Side-chain swaps in a minibinder against an OLD protein-like TOPRIM domain

A methionine near the start of a helix, just past a glycine-rich loop, was the landmark of this site on the OLD protein-like TOPRIM domain-containing protein. Around it lay a phenylalanine and several arginines.

The target sequence: MAEMRAFRDAVSGWATGGPEGPASDLAVRLGVRTAVLLEGLSDLAAVEALAARRGRDLAAEGVCVVPMGGAMSVGRYAGLLGPPGLGLRLTGLCDEGEQRFYDRGLKRARAPRRGFFVCVTDLEDELIRALGTARVEEILRAEGDFRSWQTFMRQPAHHGRPRQQQLRRFLGTKRGRKIRYGRLLVEALDPEQVPAPLDDLLASL

The starting minibinder, 83 residues long: GWEDFTPAEQAFLLQLKELFLEAQREGMSDEEVDRRAAALARAYLADNDNDEVLDLALEFFDEFIASQAGDEFYRYMDDYIYA

Predicted starting complex, target first:
């Protein structure tokens, strides 16, 4: 856990122009063999939550979940971590509207396209769709976010949109909320409800 | 060179340059630059089937991040634009 965070930090520093050595040394010491490339911390929270529910210890399996900060970064991370760089196996999630960035970025990095699973719209939308709006609202109540949700819904800019889109936008209005609900929505799923891209990602590991 | 790009590709690359200049001026986070660059690319792709320019856009984005938006980066970008 703490050591995989150190690896993530070393990778981030390397990806923004810093030295390779810390990431390379940690990859060897920790036995990292697979990197799961994700856009952000909410995606990381969701993947780790599902792994935990399934009794998986990803760190012990040599798997590191790596948040990249955005879709334009996929080629840079893949080049550093994949076959041309550290030689790790690469997998991850890709938002539907970003597939051509992944196509071009992975091609530039000489990294394989297989193992990057597509979320319809994005992962948050997949989770809300899987649970249903009523269930998500129950979670909002349990977490003490229902009053904020009511205030959000009263804003005219949000009127006339499907409840699912309103919820998706609401969860994204604060970074801490978005990250927390990445975990909570996965924890609330029945096993049969796990969205295909998330399920396929874990199966690929 | 620049003259080999379509007018739509030229407009997209100039918008990307403007984003990088704004990012430097405003102290924009890398995540925000990524988000804004992705939005420019999505807008371009909505009306254009040819996505080869994305190779160059991704290269410029990577170099912007690595150089921390120094003068060196803008000379590099301008060499492509005016070559």
């Amino acid at each position: 856990m703490a050591e995989m965070r150190a690896f993530r930090d070393a990778v981030s520093g390397w990806a923004t122009g810093g030295p390779e050595g810390p990431a390379s040394d940690l990859a060897v010491r920790l036995g990292v063999r697979t990197a799961v490339l994700l856009e952000g911390l909410s995606d990381l929270a969701a993947v780790e939550a599902l792994a935990a529910r399934r009794g998986r210890d990803l760190a012990a399996e040599g798997v590191c979940v790596v948040p990249m900060g955005g879709a334009m970064s996929v080629g840079r991370y893949a080049g550093l971590l994949g076959p041309p760089g550290l030689g790790l196996r690469l997998t991850g999630l890709c938002d539907e509207g970003e597939q051509r960035f992944y196509d071009r970025g992975l091609k530039r990095a000489r990294a394989p396209r297989r193992g990057f699973f597509v979320c319809v719209t994005d992962l948050e939308d997949e989770l809300i769709r899987a649970l249903g709006t009523a269930r998500v609202e129950e979670i909002l109540r349990a977490e003490g976010d229902f009053r904020s949700w009511q205030t959000f819904m009263r804003q005219p800019a949000h009127h006339g949109r499907p409840r699912q889109q309103q919820l998706r936008r609401f969860l994204g209005t604060k970074r801490g909320r978005k990250i927390r609900y990445g975990r909570l929505l996965v924890e609330a799923l029945d096993p049969e409800q796990v969205p295909a891209p998330l399920d396929d990602l874990l199966a690929s590991l | 060179g620049w003259e080999d790009f379509t007018p739509a590709e030229q407009a997209f690359l100039l918008q990307l340059k403007e984003l990088f200049l704004e990012a430097q001026r405003e102290g924009m986070s890398d995540e925000e630059v990524d988000r804004r660059a992705a939005a420019l690319a999505r807008a371009y792709l909505a009306d254009n089937d040819n996505d080869e320019v994305l190779d160059l856009a991704l290269e410029f984005f990577d170099e912007f991040i690595a150089s921390q938006a120094g003068d060196e980066f803008y000379r590099y970008m301008d060499d492509y634009i005016y070559a």

All structures and binding effects described here were computed, and none has been tested by experiment.

In the starting model, binder helices 2 and 3 lay across that methionine, target M72, and the nearby F101, while acidic binder residues paired with target R76, R100, R104, R108 and R175. Each round was compared with the parent sequence, the best design up to that point, and its swaps were carried forward only if the variant ranked higher.

1. Predicted affinity for the S67->R variant went up. Neither serine nor arginine made a lasting contact with the target from this binder loop, so the contacts did not explain the gain. R67 entered the parent sequence.

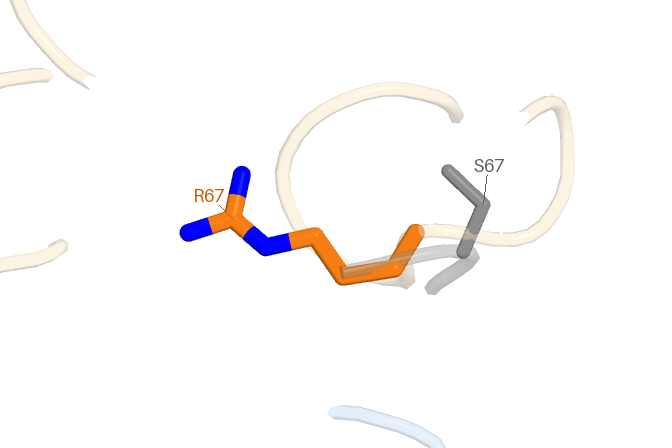
S67->R has no target residue near enough to draw; close-ups show the old side chain in gray, the new one in orange and target residues in blue. Dashes in these pictures mark polar contacts in a single prediction; some don't hold up in repeat predictions, and the text doesn't count them.

2. The A37->Q swap greatly weakened predicted affinity. Alanine on binder helix 2 had rested against target M72, and the variant could not be placed reliably on the target. The spot probably suited a small nonpolar methyl group far better than a long amide.

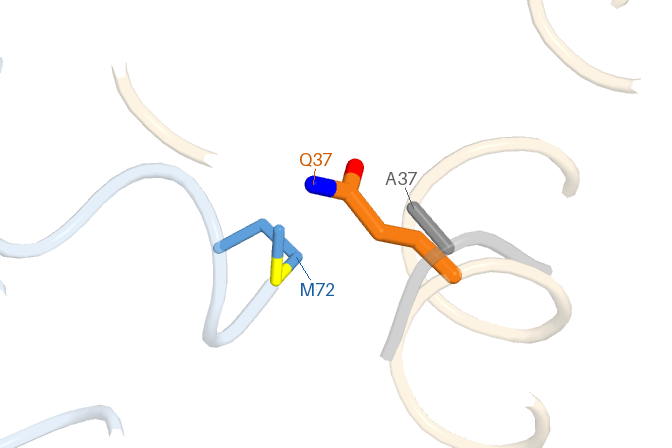
A37->Q is shown beside target M72, with the variant laid onto the parent's pose.

3. With D34->Y, A37->I and D55->Q introduced, modelled affinity fell sharply. Binder D34, on helix 2, had hydrogen-bonded to the backbone of target A71, M72 and S73 and to the S73 side chain. Binder A37 had touched target M72, and D55, on helix 3, had formed a salt bridge with target R104. No dependable binding mode emerged, and any of the swaps could have been responsible.

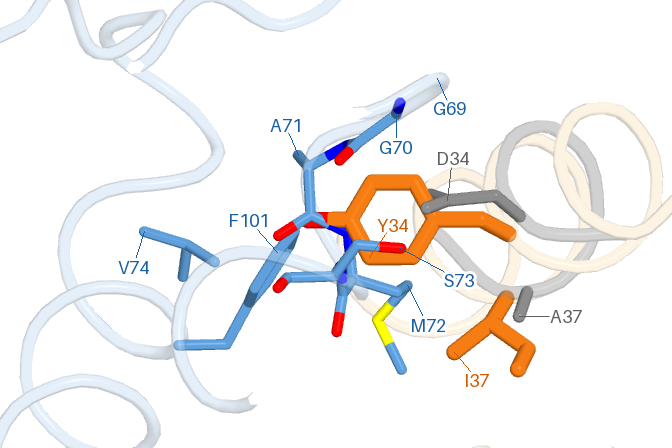
D34->Y and A37->I are overlaid on the parent's pose, with target G69 through V74 and F101.

4. Predicted affinity for the L45->Q variant went down steeply. Leucine on binder helix 2 had leaned on target R100, whereas the variant's position on the target was uncertain. Arginine has a hydrocarbon stem beneath its charged tip, and leucine's shape and nonpolar surface presumably matched it.

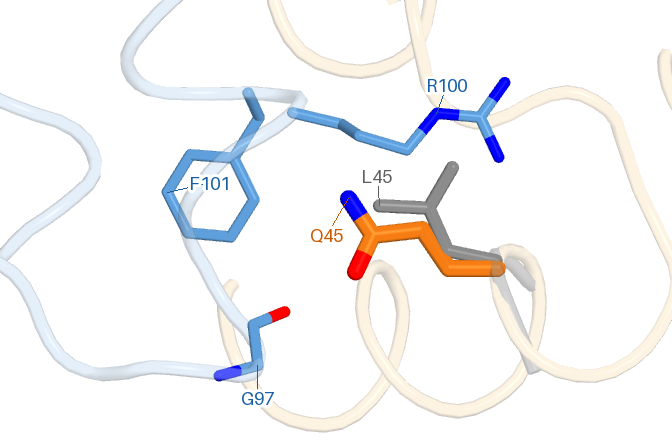
L45->Q is overlaid on the parent's pose near target G97, R100 and F101.

5. Together, E31->I, D34->V and R42->D severely weakened computed affinity. These helix 2 swaps removed the groups behind the salt bridges from binder E31 to target R175 and from binder R42 to target E98, along with the hydrogen bonds of binder D34. The model found no convincing complex. Aspartate at 42 might also have repelled target E98, though its effect was not isolated.

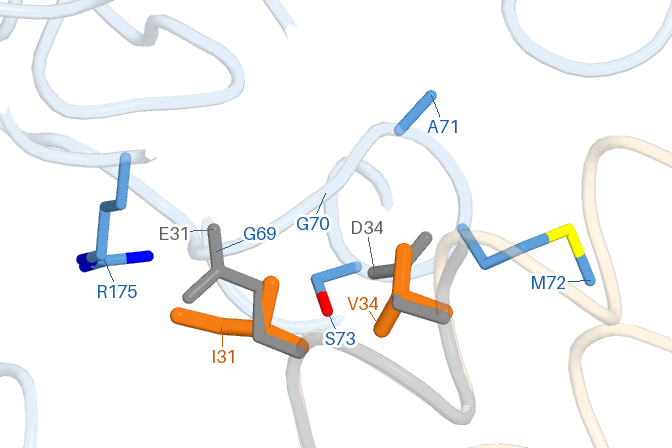
D34->V and E31->I are laid onto the parent's pose, with target G69 through S73 and R175.

6. With E31->H, D51->Y and D62->E introduced, expected affinity fell a long way. Binder E31 had paired with target R175, while on binder helix 3, D51 had bridged target R100 and R104, and D62 had paired with target R76. The variant had no trustworthy placement. Losing acids opposite so basic a surface was a plausible cause.

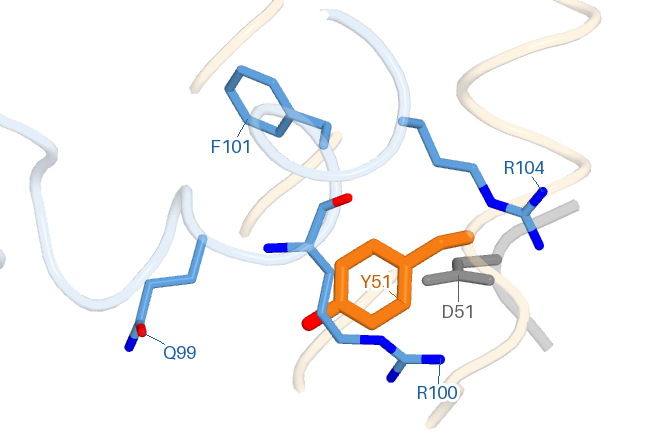
D51->Y is overlaid on the parent's pose among target Q99, R100, F101 and R104.

7. Predicted affinity for the I65->A variant went up. Isoleucine on binder helix 3 had pressed against target T16 and R76; alanine only grazed these and target A15. Elsewhere, binder D34 gained contact with target G69, binder R42 with target F101, and binder R67 with target T16. Trimming the side chain may have let the binder settle more comfortably. A65 was kept.

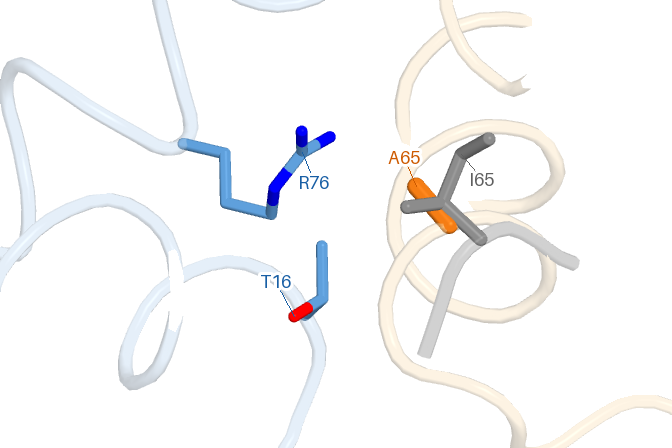
I65->A is shown with target T16 and R76.

8. The L45->I and E59->M pair weakened predicted affinity. Binder I45 still met target R100, and methionine at 59, on binder helix 3, only brushed target R108, as glutamate had. The contacts therefore offered no explanation, although beta-branched isoleucine is generally less at home in a helix than leucine.

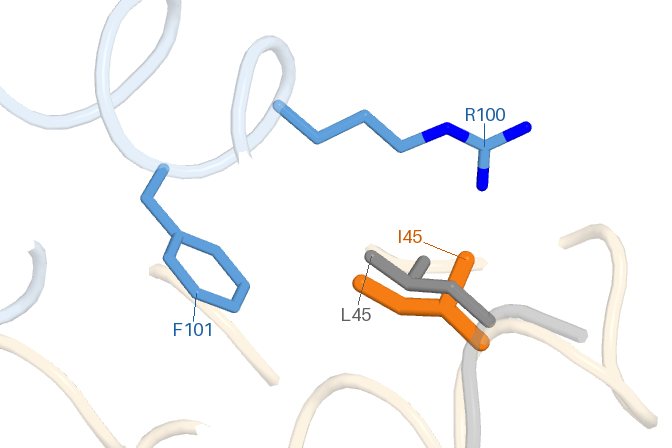
L45->I is shown with target R100 and F101.

9. With A37->G, D55->E and E59->L introduced, modelled affinity fell heavily. Binder A37 had touched target M72, binder D55 had engaged target R104 and R108, and binder E59 had scarcely reached target R108. The new complex was too uncertain to read. Glycine removed the contacting methyl and may have loosened helix 2, but the other swaps could also have contributed.

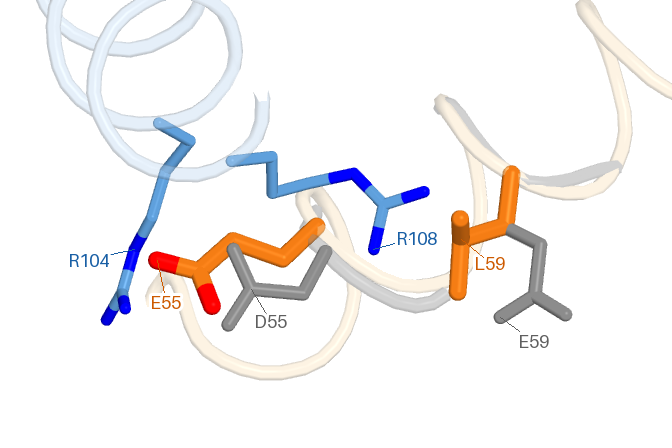
D55->E and E59->L are laid onto the parent's pose beside target R104 and R108.

10. The L54->Y swap greatly weakened expected affinity. Leucine on binder helix 3 had nestled against target R100 and R104, and with tyrosine there the binder had no reliable placement. The space seemed to favor a compact, nonpolar side chain.

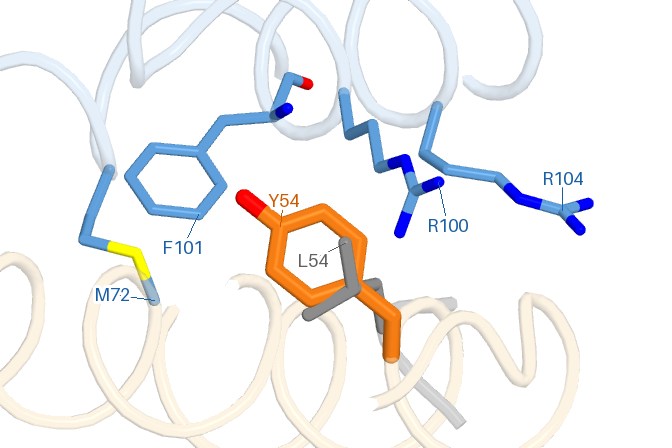
L54->Y is overlaid on the parent's pose with target M72, R100, F101 and R104.

11. With W2->P and D34->N introduced, predicted affinity rose. Binder position 2, in a loop, had no stable target contact either way. N34 kept the hydrogen bond to the target S73 side chain, while its backbone partners shifted from target A71, M72 and S73 to G69, G70 and M72. Binder D51 gained contact with target R104, but other contacts went, including the salt bridge from binder D62 to target R76. Neither swap could be credited alone, and both were carried forward.

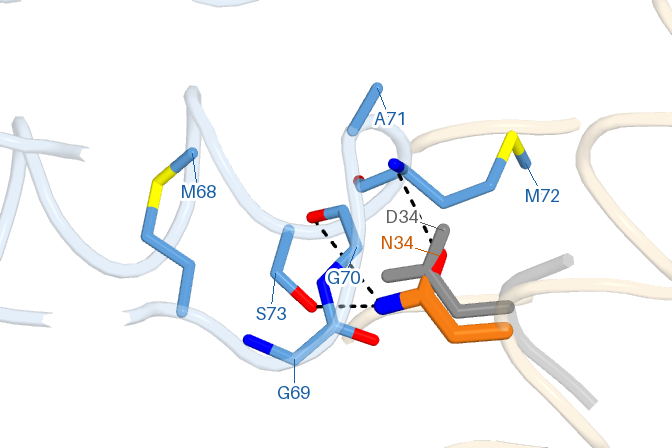
D34->N is shown against target M68 through S73.

12. Computed affinity for the A41->W variant went down sharply. Alanine on binder helix 2 had sat against target F101, and tryptophan reached target M72 as well. Although binder L58 picked up target R108, binder A38 lost target M72, binder L45 lost target F101, and binder D49 lost its backbone hydrogen bond with target R100. The large ring probably wedged its neighbours away.

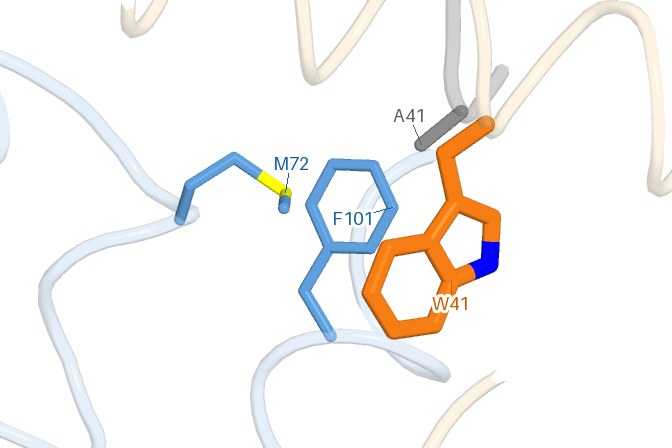
A41->W is shown with target M72 and F101.

13. The combination of N34->D, L58->E and A66->I weakened predicted affinity. Binder D34 hydrogen-bonded along target G70 through S73. On binder helix 3, E58 traded leucine's contact with target M72 for salt bridges to target R104 and R108, and I66 met target T16 and G17 more firmly than alanine had. Binder D62 regained its salt bridge, but L45, D51 and L54 each lost some packing. The new charge pairs may not have repaid the lost nonpolar contact.

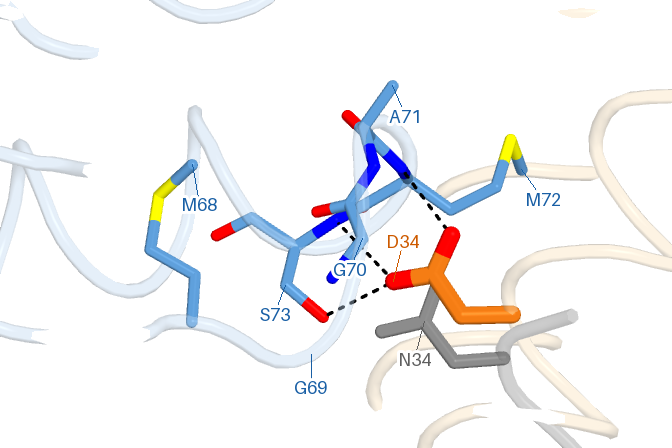
N34->D is shown against target M68 through S73.

14. With L54->E and F61->W introduced, modelled affinity fell steeply. Binder L54 had touched target R100, F101 and R104, whereas glutamate made only a salt bridge to R100. Tryptophan at 61, on binder helix 3, kept the contact with target M72 and added a hydrogen bond to target S73. Binder L45 also lost target F101. The result fitted a preference for leucine at 54, as in round 10, without ruling out a cost from W61.

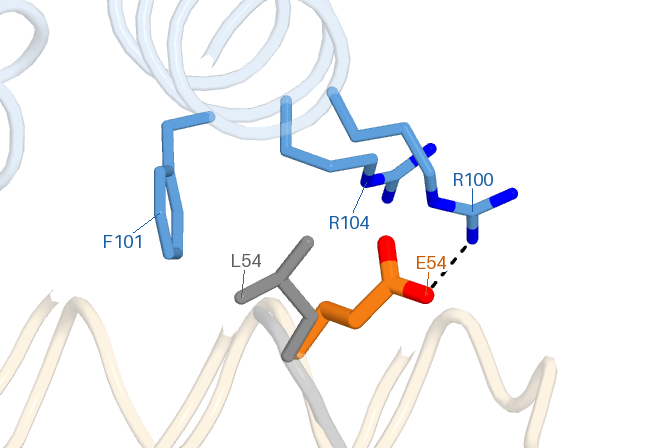
L54->E is shown with target R100, F101 and R104.

15. Predicted affinity for the variant carrying E9->D, E22->R and N34->E went up. Positions 9 and 22, on binder helix 1, made no persistent target contact before or after. Binder E34 hydrogen-bonded to the backbone of target G70 through S73 and to the S73 side chain. The start of a helix exposes backbone NH groups, which would suit a carboxylate. Binder D49 exchanged its backbone hydrogen bond with target R100 for a salt bridge, and binder D62 again paired with target R76, though binder L45 lost target F101. All three swaps were kept, with their separate contributions unresolved.

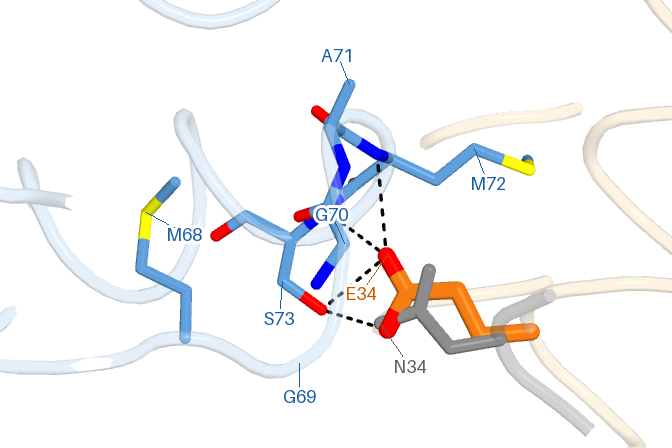
N34->E is shown against target M68 through S73.

16. Together, A37->L, A38->V and D49->I greatly weakened computed affinity. The larger residues on binder helix 2 still touched target M72, but binder E34 no longer rested against it. In the binder loop, I49 only skimmed target R100, where aspartate had made a salt bridge. Crowding at the methionine, the lost charge or both may have outweighed the renewed contact between binder L45 and target F101.

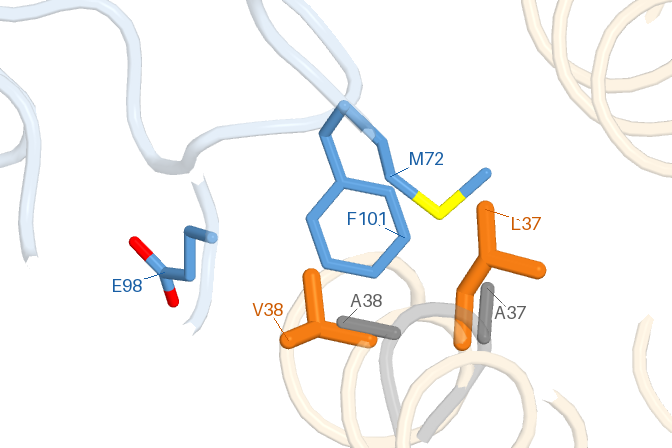
A38->V and A37->L are shown with target M72, E98 and F101.

The best design overall came from round 15 and was predicted to bind far better than the start. Its net changes were W2->P, E9->D, E22->R, D34->E, I65->A and S67->R.

The final sequence: GPEDFTPADQAFLLQLKELFLRAQREGMSDEEVERRAAALARAYLADNDNDEVLDLALEFFDEFAARQAGDEFYRYMDDYIYA

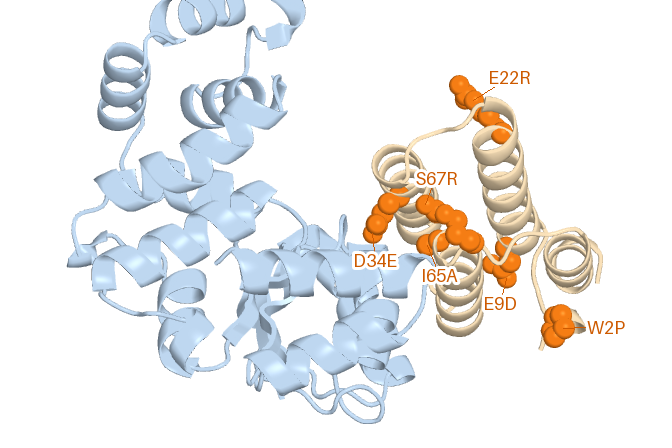
The whole final complex is shown with the target in pale blue, the binder in pale orange and the side chains that differ from the start as orange spheres.

The predictions favored a close nonpolar fit over target M72, F101 and the neighbouring arginine stems, supplied by binder alanines at 37, 38 and 41, leucines at 45, 54 and 58, and phenylalanine at 61. Single swaps supported this most directly at 37, 41, 45 and 54. At binder position 34, every leading design offered a hydrogen-bond acceptor to the start of the target's M72 helix, with glutamate in the best. Complementary charges surrounded this core: binder E31, D49, D51, D55 and D62 faced the target's arginines, and binder R42 faced target E98. At binder position 65, alanine was preferred to isoleucine.

The predictions argued against extra bulk at binder positions 37, 41 and 54, and against glutamine at 45. Less certainly, because the swaps came in groups, they also disfavored valine or tyrosine at 34, removal of the surrounding acids, and trading a core leucine for a glutamate, even one that formed new salt bridges.